# Nanobody design notes on a stress-response A/B barrel protein

A phenylalanine on one of the target's strands marked the binding site, in a hydrophobic patch shared with a neighbouring helix. The target was a stress-response A/B barrel domain-containing protein from Verrucomicrobiota, and the binder was a 117-residue nanobody.

Target sequence: MVCQVSLFTLKPDVTPERLEEMMWTTRTTLLRIREILHLNVGKRIRAEDPWHWFVSLEVESLDKLAIAQDDPHYFKYVRDVIESSVDQSQVLTFEMEPRKDVKYS

Starting nanobody: QLQLVESGGGLVQAGGSMRLSCAASGSIFLYAMGWHRQAPGKQRELVAAIQDGNTRYDDSVKGRFTISRDNTKNTVYLQMNSLKVEDTAVYYCARLVELYTDEASYWGQGTQVTVSS

Modelled complex:
Amino acid sequence: MVCQVSLFTLKPDVTPERLEEMMWTTRTTLLRIREILHLNVGKRIRAEDPWHWFVSLEVESLDKLAIAQDDPHYFKYVRDVIESSVDQSQVLTFEMEPRKDVKYS
Amino acid sequence: QLQLVESGGGLVQAGGSMRLSCAASGSIFLYAMGWHRQAPGKQRELVAAIQDGNTRYDDSVKGRFTISRDNTKNTVYLQMNSLKVEDTAVYYCARLVELYTDEASYWGQGTQVTVSS
């Protein structure tokens, strides 16, 4: 299992309303990609944190990541969300431990 | 479909410098981009890669070569200084799966770099 985490900063002209739109578009666009098994999108809690929002995705393997990156929905996400509104990014790829049961308490 | 077109190759004397360019037909933002080279009779090998503000270099070129990119022009560059005869190869621009893998999703057609003594 492979997880790719992308940390982003926003261009100066991006409003909070636009960020909510970006997060929604990211989810609805990337969830159409078969190879993406899990997707998380979130924004910072503290206004002083240097990274404004993030996207994490899980794929079965690096080969599946390559297929996902070639999906038309991935190109749309990059064009419509990332290029238009992201200033800086930090993309990190991890080998992921198997998911464990979480006790409800 | 992404297309990658290399330019800037040619003949240069040992000790000289050369800058390669790679124009992409689409966005390179967010993606890992790299340069590989293939000398006659050898396997294609990664030379340098860039993703975000992070770079990776093969030990044989570290300190001599610099990879960079311009996201607004969708262009990747390889500045090659202190060139050696053993740097003679076809240089390929590539889009990589991620920064620390040698696997590429797209390849350019290549540009010949010849370093003469």

All structures and binding outcomes were computed rather than measured. Numbering runs sequentially along each chain, not by an antibody scheme, and residues belong to the binder unless labelled as the target's. Each design was built on the current lead, initially the starting nanobody.

## Design 1

Together, p.Asp52Gln and p.Arg95Gln were predicted to leave the binder holding the target far less tightly. Asp52 in CDR2 had hydrogen-bonded to target Ser89 and the target Val91 backbone, while Arg95 in CDR3 had formed a salt bridge with target Asp70. The variant had no reliable pose, so losing that charge pair was only a plausible cause.

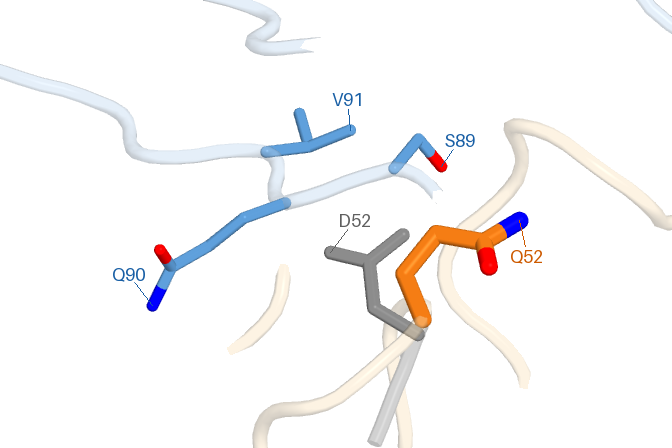
The change p.Asp52Gln beside target Ser89, Gln90 and Val91, with the old side chain gray, the new one orange and target residues blue. Each close-up shows one of several predicted models, with close polar atoms joined by dashes; the discussion ignores those that don't recur across predictions.

## Design 2

In the model, p.Leu30Phe and p.Asp52Ser rendered the binder stickier toward the target. In CDR1, Phe30 kept leucine's contacts with target Phe8, Ile82 and Val91, and exchanged target Tyr77 for target Ser6, Val78 and Ser89. Ser52 kept only its contact and hydrogen bond with target Ser89. The larger ring may have filled the hydrophobic patch better, although neither change was tested alone. This became the current lead.

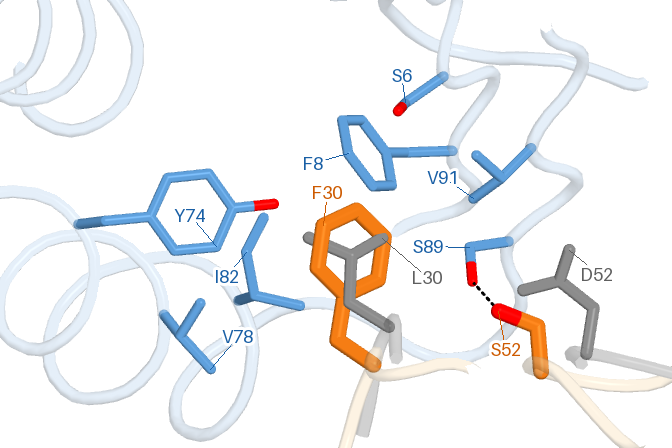
The changes p.Leu30Phe and p.Asp52Ser near target Phe8, Val78, Ile82 and Ser89.

## Design 3

Predicted binding after p.Arg95Thr and p.Glu103Asn was much weaker. Asparagine removed a CDR3 negative charge that had sat near target Asp63, but threonine could not replace the salt bridge to target Asp70. No dependable complex emerged to show how these effects balanced.

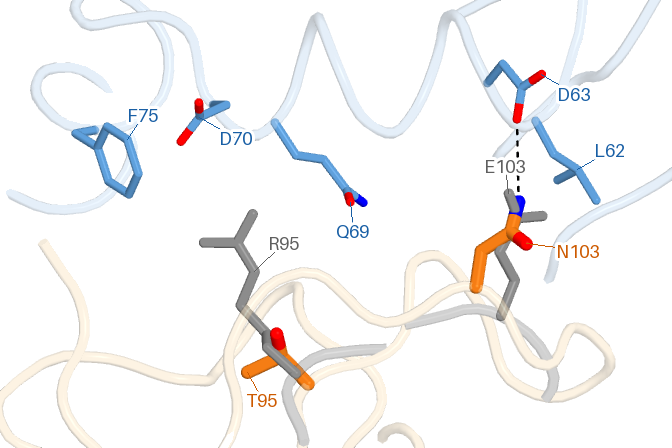
The changes p.Glu103Asn and p.Arg95Thr with target Asp63 and Asp70.

## Design 4

The sequence containing p.Phe29Ile and p.Glu98Asp was predicted to bind with roughly unchanged tightness. Ile29 in CDR1 lost target Ile82 but still rested against target Glu83, and the shorter Asp98 in CDR3 still reached target Thr93. Both smaller side chains seemed tolerated, but neither was carried forward from this design.

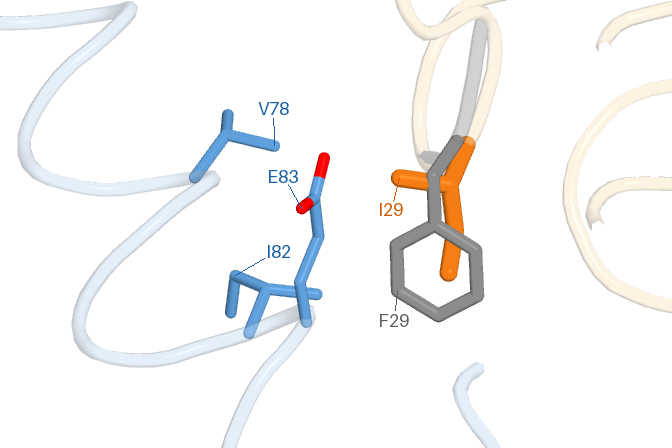
The change p.Phe29Ile near target Val78, Ile82 and Glu83.

## Design 5

The verdict on the p.Asn54Ser and p.Val97Thr variant: its computed binding was worse. Ser54 in CDR2 hydrogen-bonded to target Gln90, which asparagine had only grazed. In CDR3, Thr97 stayed against target Leu65 and Ala66 but lost target Leu62. Swapping a methyl for a hydroxyl on this nonpolar helical surface may have cost more than the new bond returned.

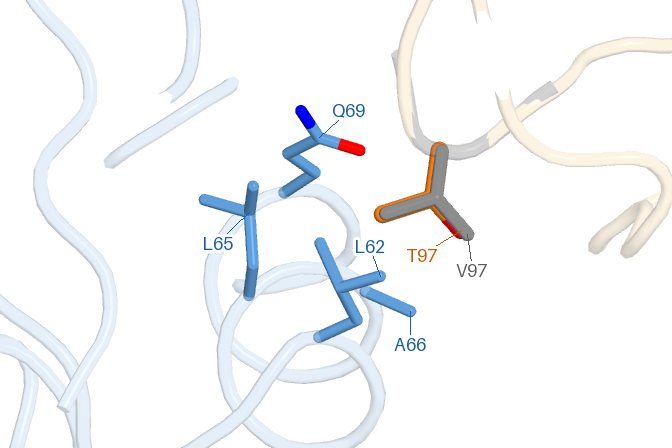
The change p.Val97Thr beside target Leu62, Leu65, Ala66 and Gln69.

## Design 6

Annotation for the binder: p.Tyr31Phe and p.Ser52Asp made its predicted binding worse. Phe31 in CDR1 kept target Tyr74 and traded target Phe75 for target Val78. Asp52 regained its hydrogen bond to the target Val91 backbone. Elsewhere, Arg95 lost its salt bridge with target Asp70, which may have outweighed that gain.

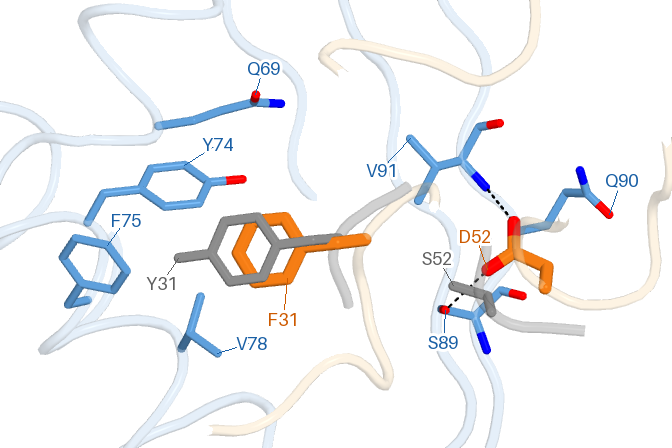
The changes p.Ser52Asp and p.Tyr31Phe with target Tyr74, Phe75, Ser89 and Val91.

## Design 7

Introducing p.Gln51Leu and p.Arg95Lys was expected to leave the binder far less tightly bound. Leu51 in CDR2 touched target Val91, as glutamine had. Lys95 hydrogen-bonded to target Gln69 instead of pairing with target Asp70, and Tyr106 stopped packing against that aspartate. Positive charge alone seemed insufficient, perhaps because lysine lacks arginine's reach and broad guanidinium group.

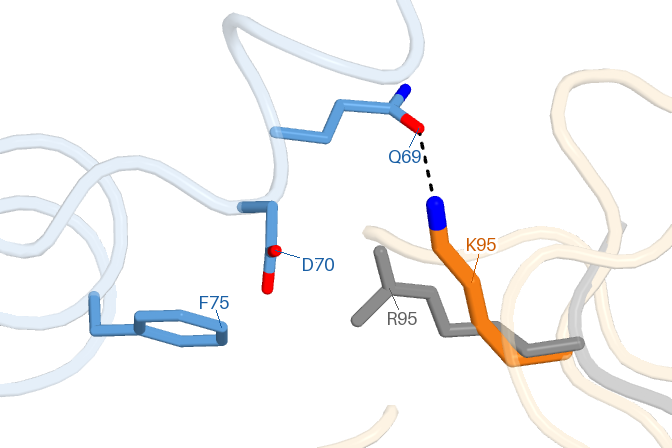
The change p.Arg95Lys near target Gln69, Asp70 and Phe75.

## Design 8

As modelled, p.Tyr31Leu and p.Ser52Tyr rendered the binder much less sticky. Tyr31 had lain against the aromatic target residues Tyr74 and Phe75, and Ser52 against target Ser89. The variant could not be placed with confidence, so the missing ring at 31 and crowding at 52 both remained conjectures.

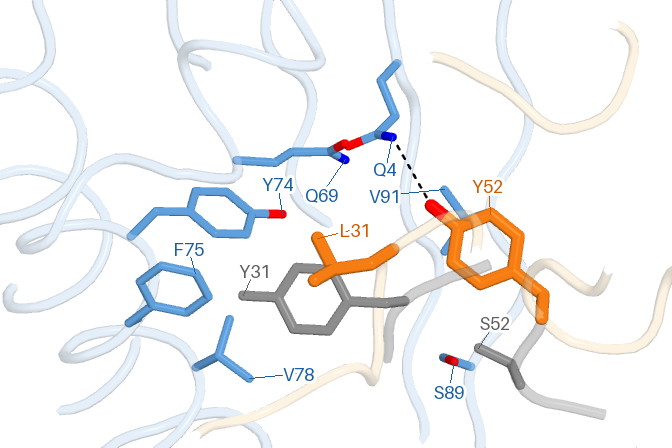
The changes p.Ser52Tyr and p.Tyr31Leu with target Tyr74, Phe75 and Ser89.

## Design 9

Computed binding after p.Phe29Ile and p.Glu103Leu was stronger. Ile29 again kept only target Glu83. Glu103 had held a like charge close to target Asp63, whereas Leu103 packed against target Leu62 and Asp63. Since Ile29 had brought no evident gain in design 4, replacing repulsion with nonpolar contact was the likelier explanation, though unproven. Both changes entered the current lead.

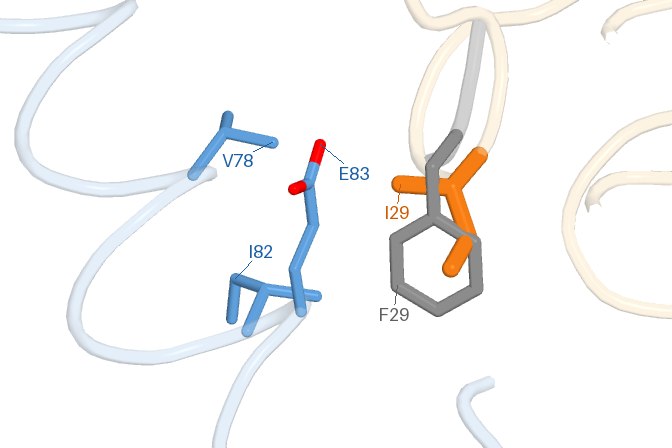
The change p.Phe29Ile beside target Val78, Ile82 and Glu83.

## Design 10

The sequence containing p.Phe30Val and p.Val97Trp bound far more loosely in the prediction. Val30 gained target Tyr74 but lost target Val78, Ser89 and Val91. Trp97 traded target Leu65 for target Asp63 and lost the backbone hydrogen bond to target Gln69. One side chain was plausibly too small for its patch, and the other too large.

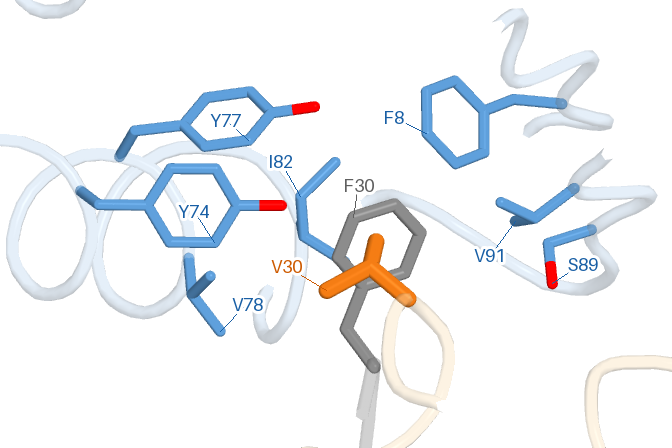
The change p.Phe30Val among target Phe8, Tyr74, Val78, Ile82 and Val91.

## Design 11

The result for the p.Ile29Thr and p.Tyr106Ile variant: it was predicted to bind worse. Ile29 had touched target Glu83, and Tyr106 in CDR3 had both packed against and hydrogen-bonded to target Asp70. Neither replacement held a lasting contact. Isoleucine has no hydroxyl to offer a carboxylate, which may explain part of the decline.

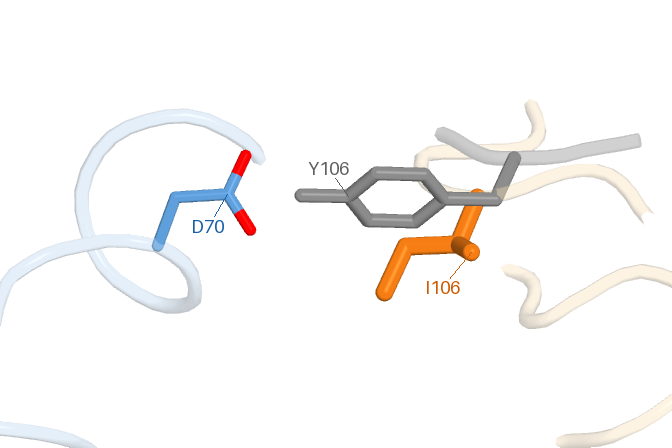
The change p.Tyr106Ile beside target Asp70.

## Design 12

Annotation for the binder: p.Arg95Ser and p.Leu103Arg made its modelled binding far worse. Arg103 replaced leucine's packing with a salt bridge to target Asp63, while Ser95 made no stable contact and Phe30 lost target Ser89 and Val91. The new charge pair apparently could not substitute for the one with target Asp70.

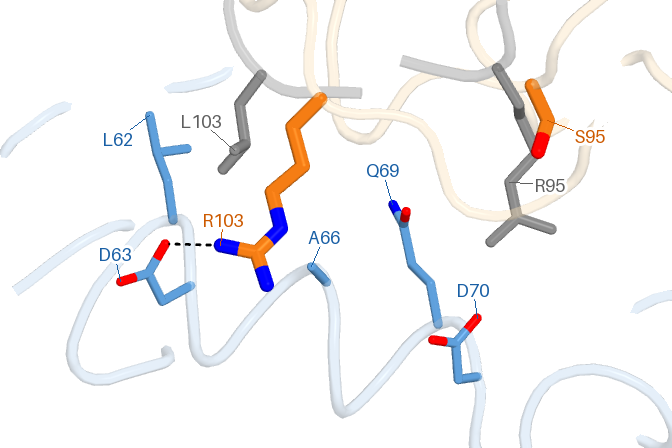
The changes p.Leu103Arg and p.Arg95Ser with target Leu62, Asp63 and Asp70.

## Design 13

Combining p.Asn54Leu and p.Leu96Asn was predicted to leave the binder much less tightly attached. Asn54 had only brushed target Gln90, as Leu96 in CDR3 had target Gln69, and neither replacement made steady contact. The pose shifted, and Phe30 lost target Val78. Such marginal contacts did not explain so large a drop; these residues may instead have supported loop shape.

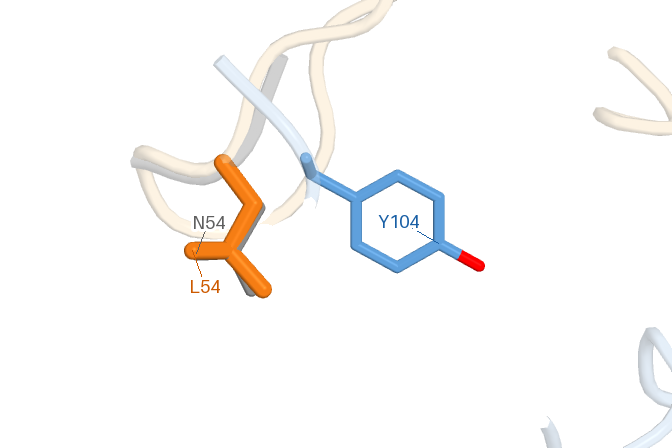
The change p.Asn54Leu with target Tyr104, the old binder overlaid on the new pose.

## Design 14

In the calculation, p.Gln51Glu and p.Asn54Ile rendered the binder far less sticky. Gln51 had rested on target Val91, with Asn54 skimming target Gln90. A charge beside valine could be costly to bury, but no trustworthy pose was available to check this.

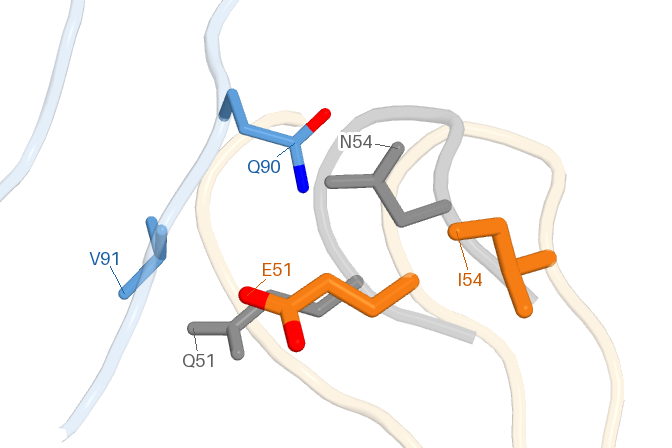
The changes p.Gln51Glu and p.Asn54Ile near target Gln90 and Val91.

## Design 15

Expected binding after p.Asn54Leu and p.Arg95Tyr was much weaker. Leu54 grazed target Leu92 instead of target Gln90. Tyr95 found no lasting contact in place of the salt bridge, and Ser52 lost its hydrogen bond to target Ser89. Both positions had featured in earlier large losses, so either could have contributed.

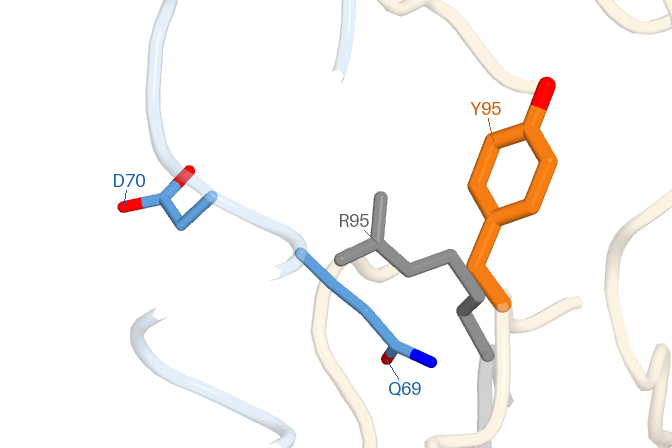
The change p.Arg95Tyr beside target Gln69 and Asp70.

## Design 16

The sequence containing p.Phe30Leu and p.Leu103Glu was computed to bind more loosely. Both changes restored starting residues. Leu30 gained target Tyr74 and Tyr77 but lost target Val78, Ser89 and Val91, while Glu103 again approached target Asp63. Ser52 also let go of target Ser89. Poorer strand contact and renewed repulsion were both plausible causes.

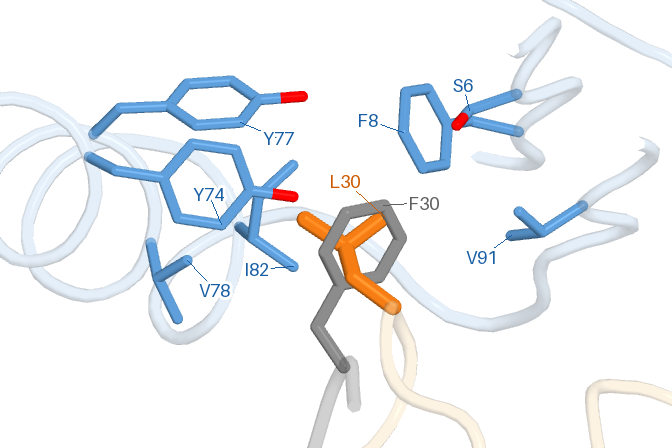
The change p.Phe30Leu among target Phe8, Tyr74, Tyr77 and Val91.

## Design 17

The verdict on the p.Phe30Tyr and p.Ser105Met variant: predicted binding was far worse. Tyr30 retained most of the ring's packing and hydrogen-bonded to target Ser6. Met105 in CDR3 settled against target Ala66, which serine had scarcely reached. These contacts did not explain the loss, although burying a hydroxyl can cost more than its hydrogen bond repays.

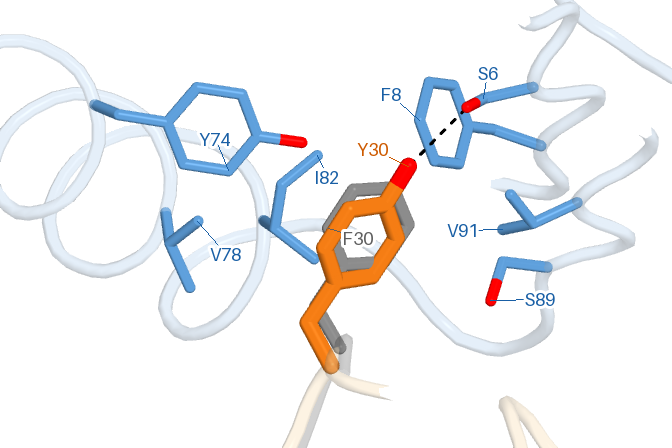
The change p.Phe30Tyr near target Ser6, Phe8, Val78 and Ile82.

## Design 18

Annotation for the binder: p.Thr101Asn and p.Leu103Phe made its computed binding worse. Position 101 in CDR3 merely skirted target Leu62 before and after. Phe103 kept target Asp63 but exchanged target Leu62 for target Ala66, suggesting that a rigid ring fitted here less well than leucine.

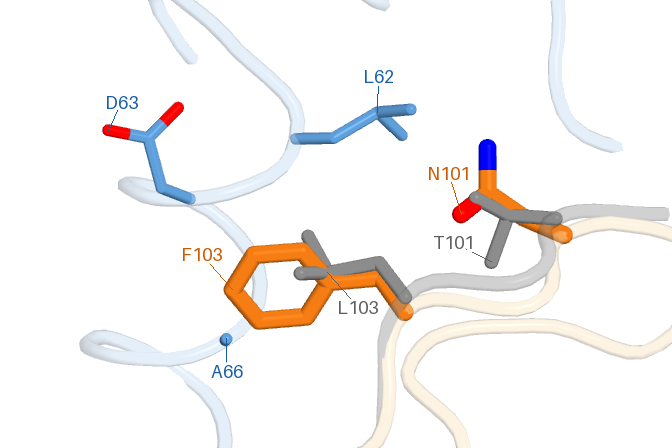
The changes p.Leu103Phe and p.Thr101Asn with target Leu62, Asp63 and Ala66.

## Design 19

Together, p.Ile29His and p.Tyr31Phe were predicted to leave the binder holding the target more tightly. His29 lay against target Glu83, as isoleucine had. In the current lead, Tyr31 had packed only against target Tyr74, whereas Phe31 also reached target Phe75. Histidine may have suited its acidic neighbour, and phenylalanine the aromatic pair. Phe31 had also appeared in the weaker design 6, however, so any benefit seemed to depend on context. Both changes were kept.

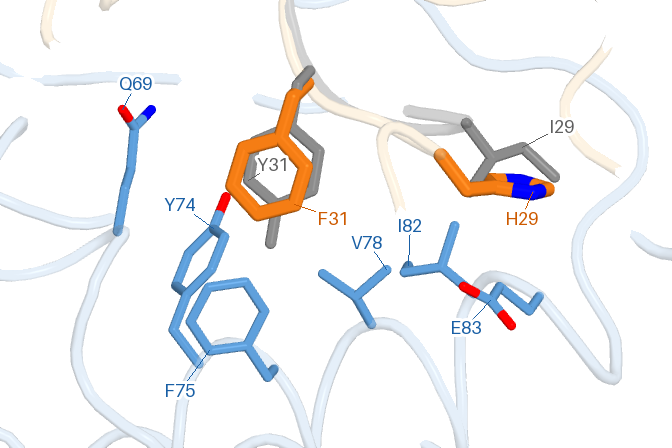
The changes p.Tyr31Phe and p.Ile29His with target Tyr74, Phe75 and Glu83.

## The resulting nanobody

Design 19 was the best overall, with far better predicted binding than the start. It carried p.Phe29His, p.Leu30Phe, p.Tyr31Phe, p.Asp52Ser and p.Glu103Leu, and its interface was modelled with confidence.

Final sequence: QLQLVESGGGLVQAGGSMRLSCAASGSIHFFAMGWHRQAPGKQRELVAAIQSGNTRYDDSVKGRFTISRDNTKNTVYLQMNSLKVEDTAVYYCARLVELYTDLASYWGQGTQVTVSS

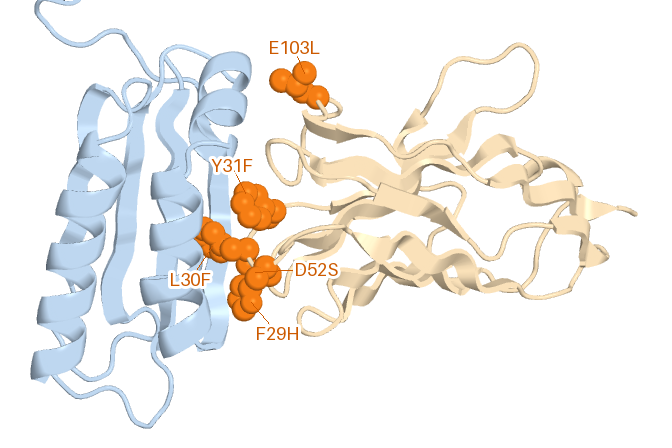
The whole final complex, with the target pale blue, the binder pale orange and side chains that differ from the start as orange spheres.

## What this target wants from a binder

Because changes came in pairs, preferences at single positions remained inferences. In CDR1, the predictions favored phenylalanine at 30 for the patch formed by target Phe8, Val78, Ile82 and Val91, and an aromatic ring at 31 against target Tyr74 and Phe75. Position 29 was more permissive, joining Ser27 at target Glu83. In CDR2, they favored a small hydrogen-bonding serine at 52 facing target Ser89, with Gln51 and Asn54 retained.

In CDR3, the most consistent preference was for Arg95 paired with target Asp70, supported by the Tyr106 hydroxyl. Every design that replaced this arginine, even with lysine, fared far worse. Moderately sized aliphatic residues, Val97 and Leu103, suited the helical surface around target Leu62.

The predictions argued against smaller or hydroxyl-bearing side chains at 30, bulk at 52, polar or oversized residues at 97, and negative charge at 103 beside target Asp63. New hydrogen bonds or salt bridges did not rescue designs that gave up the central contacts.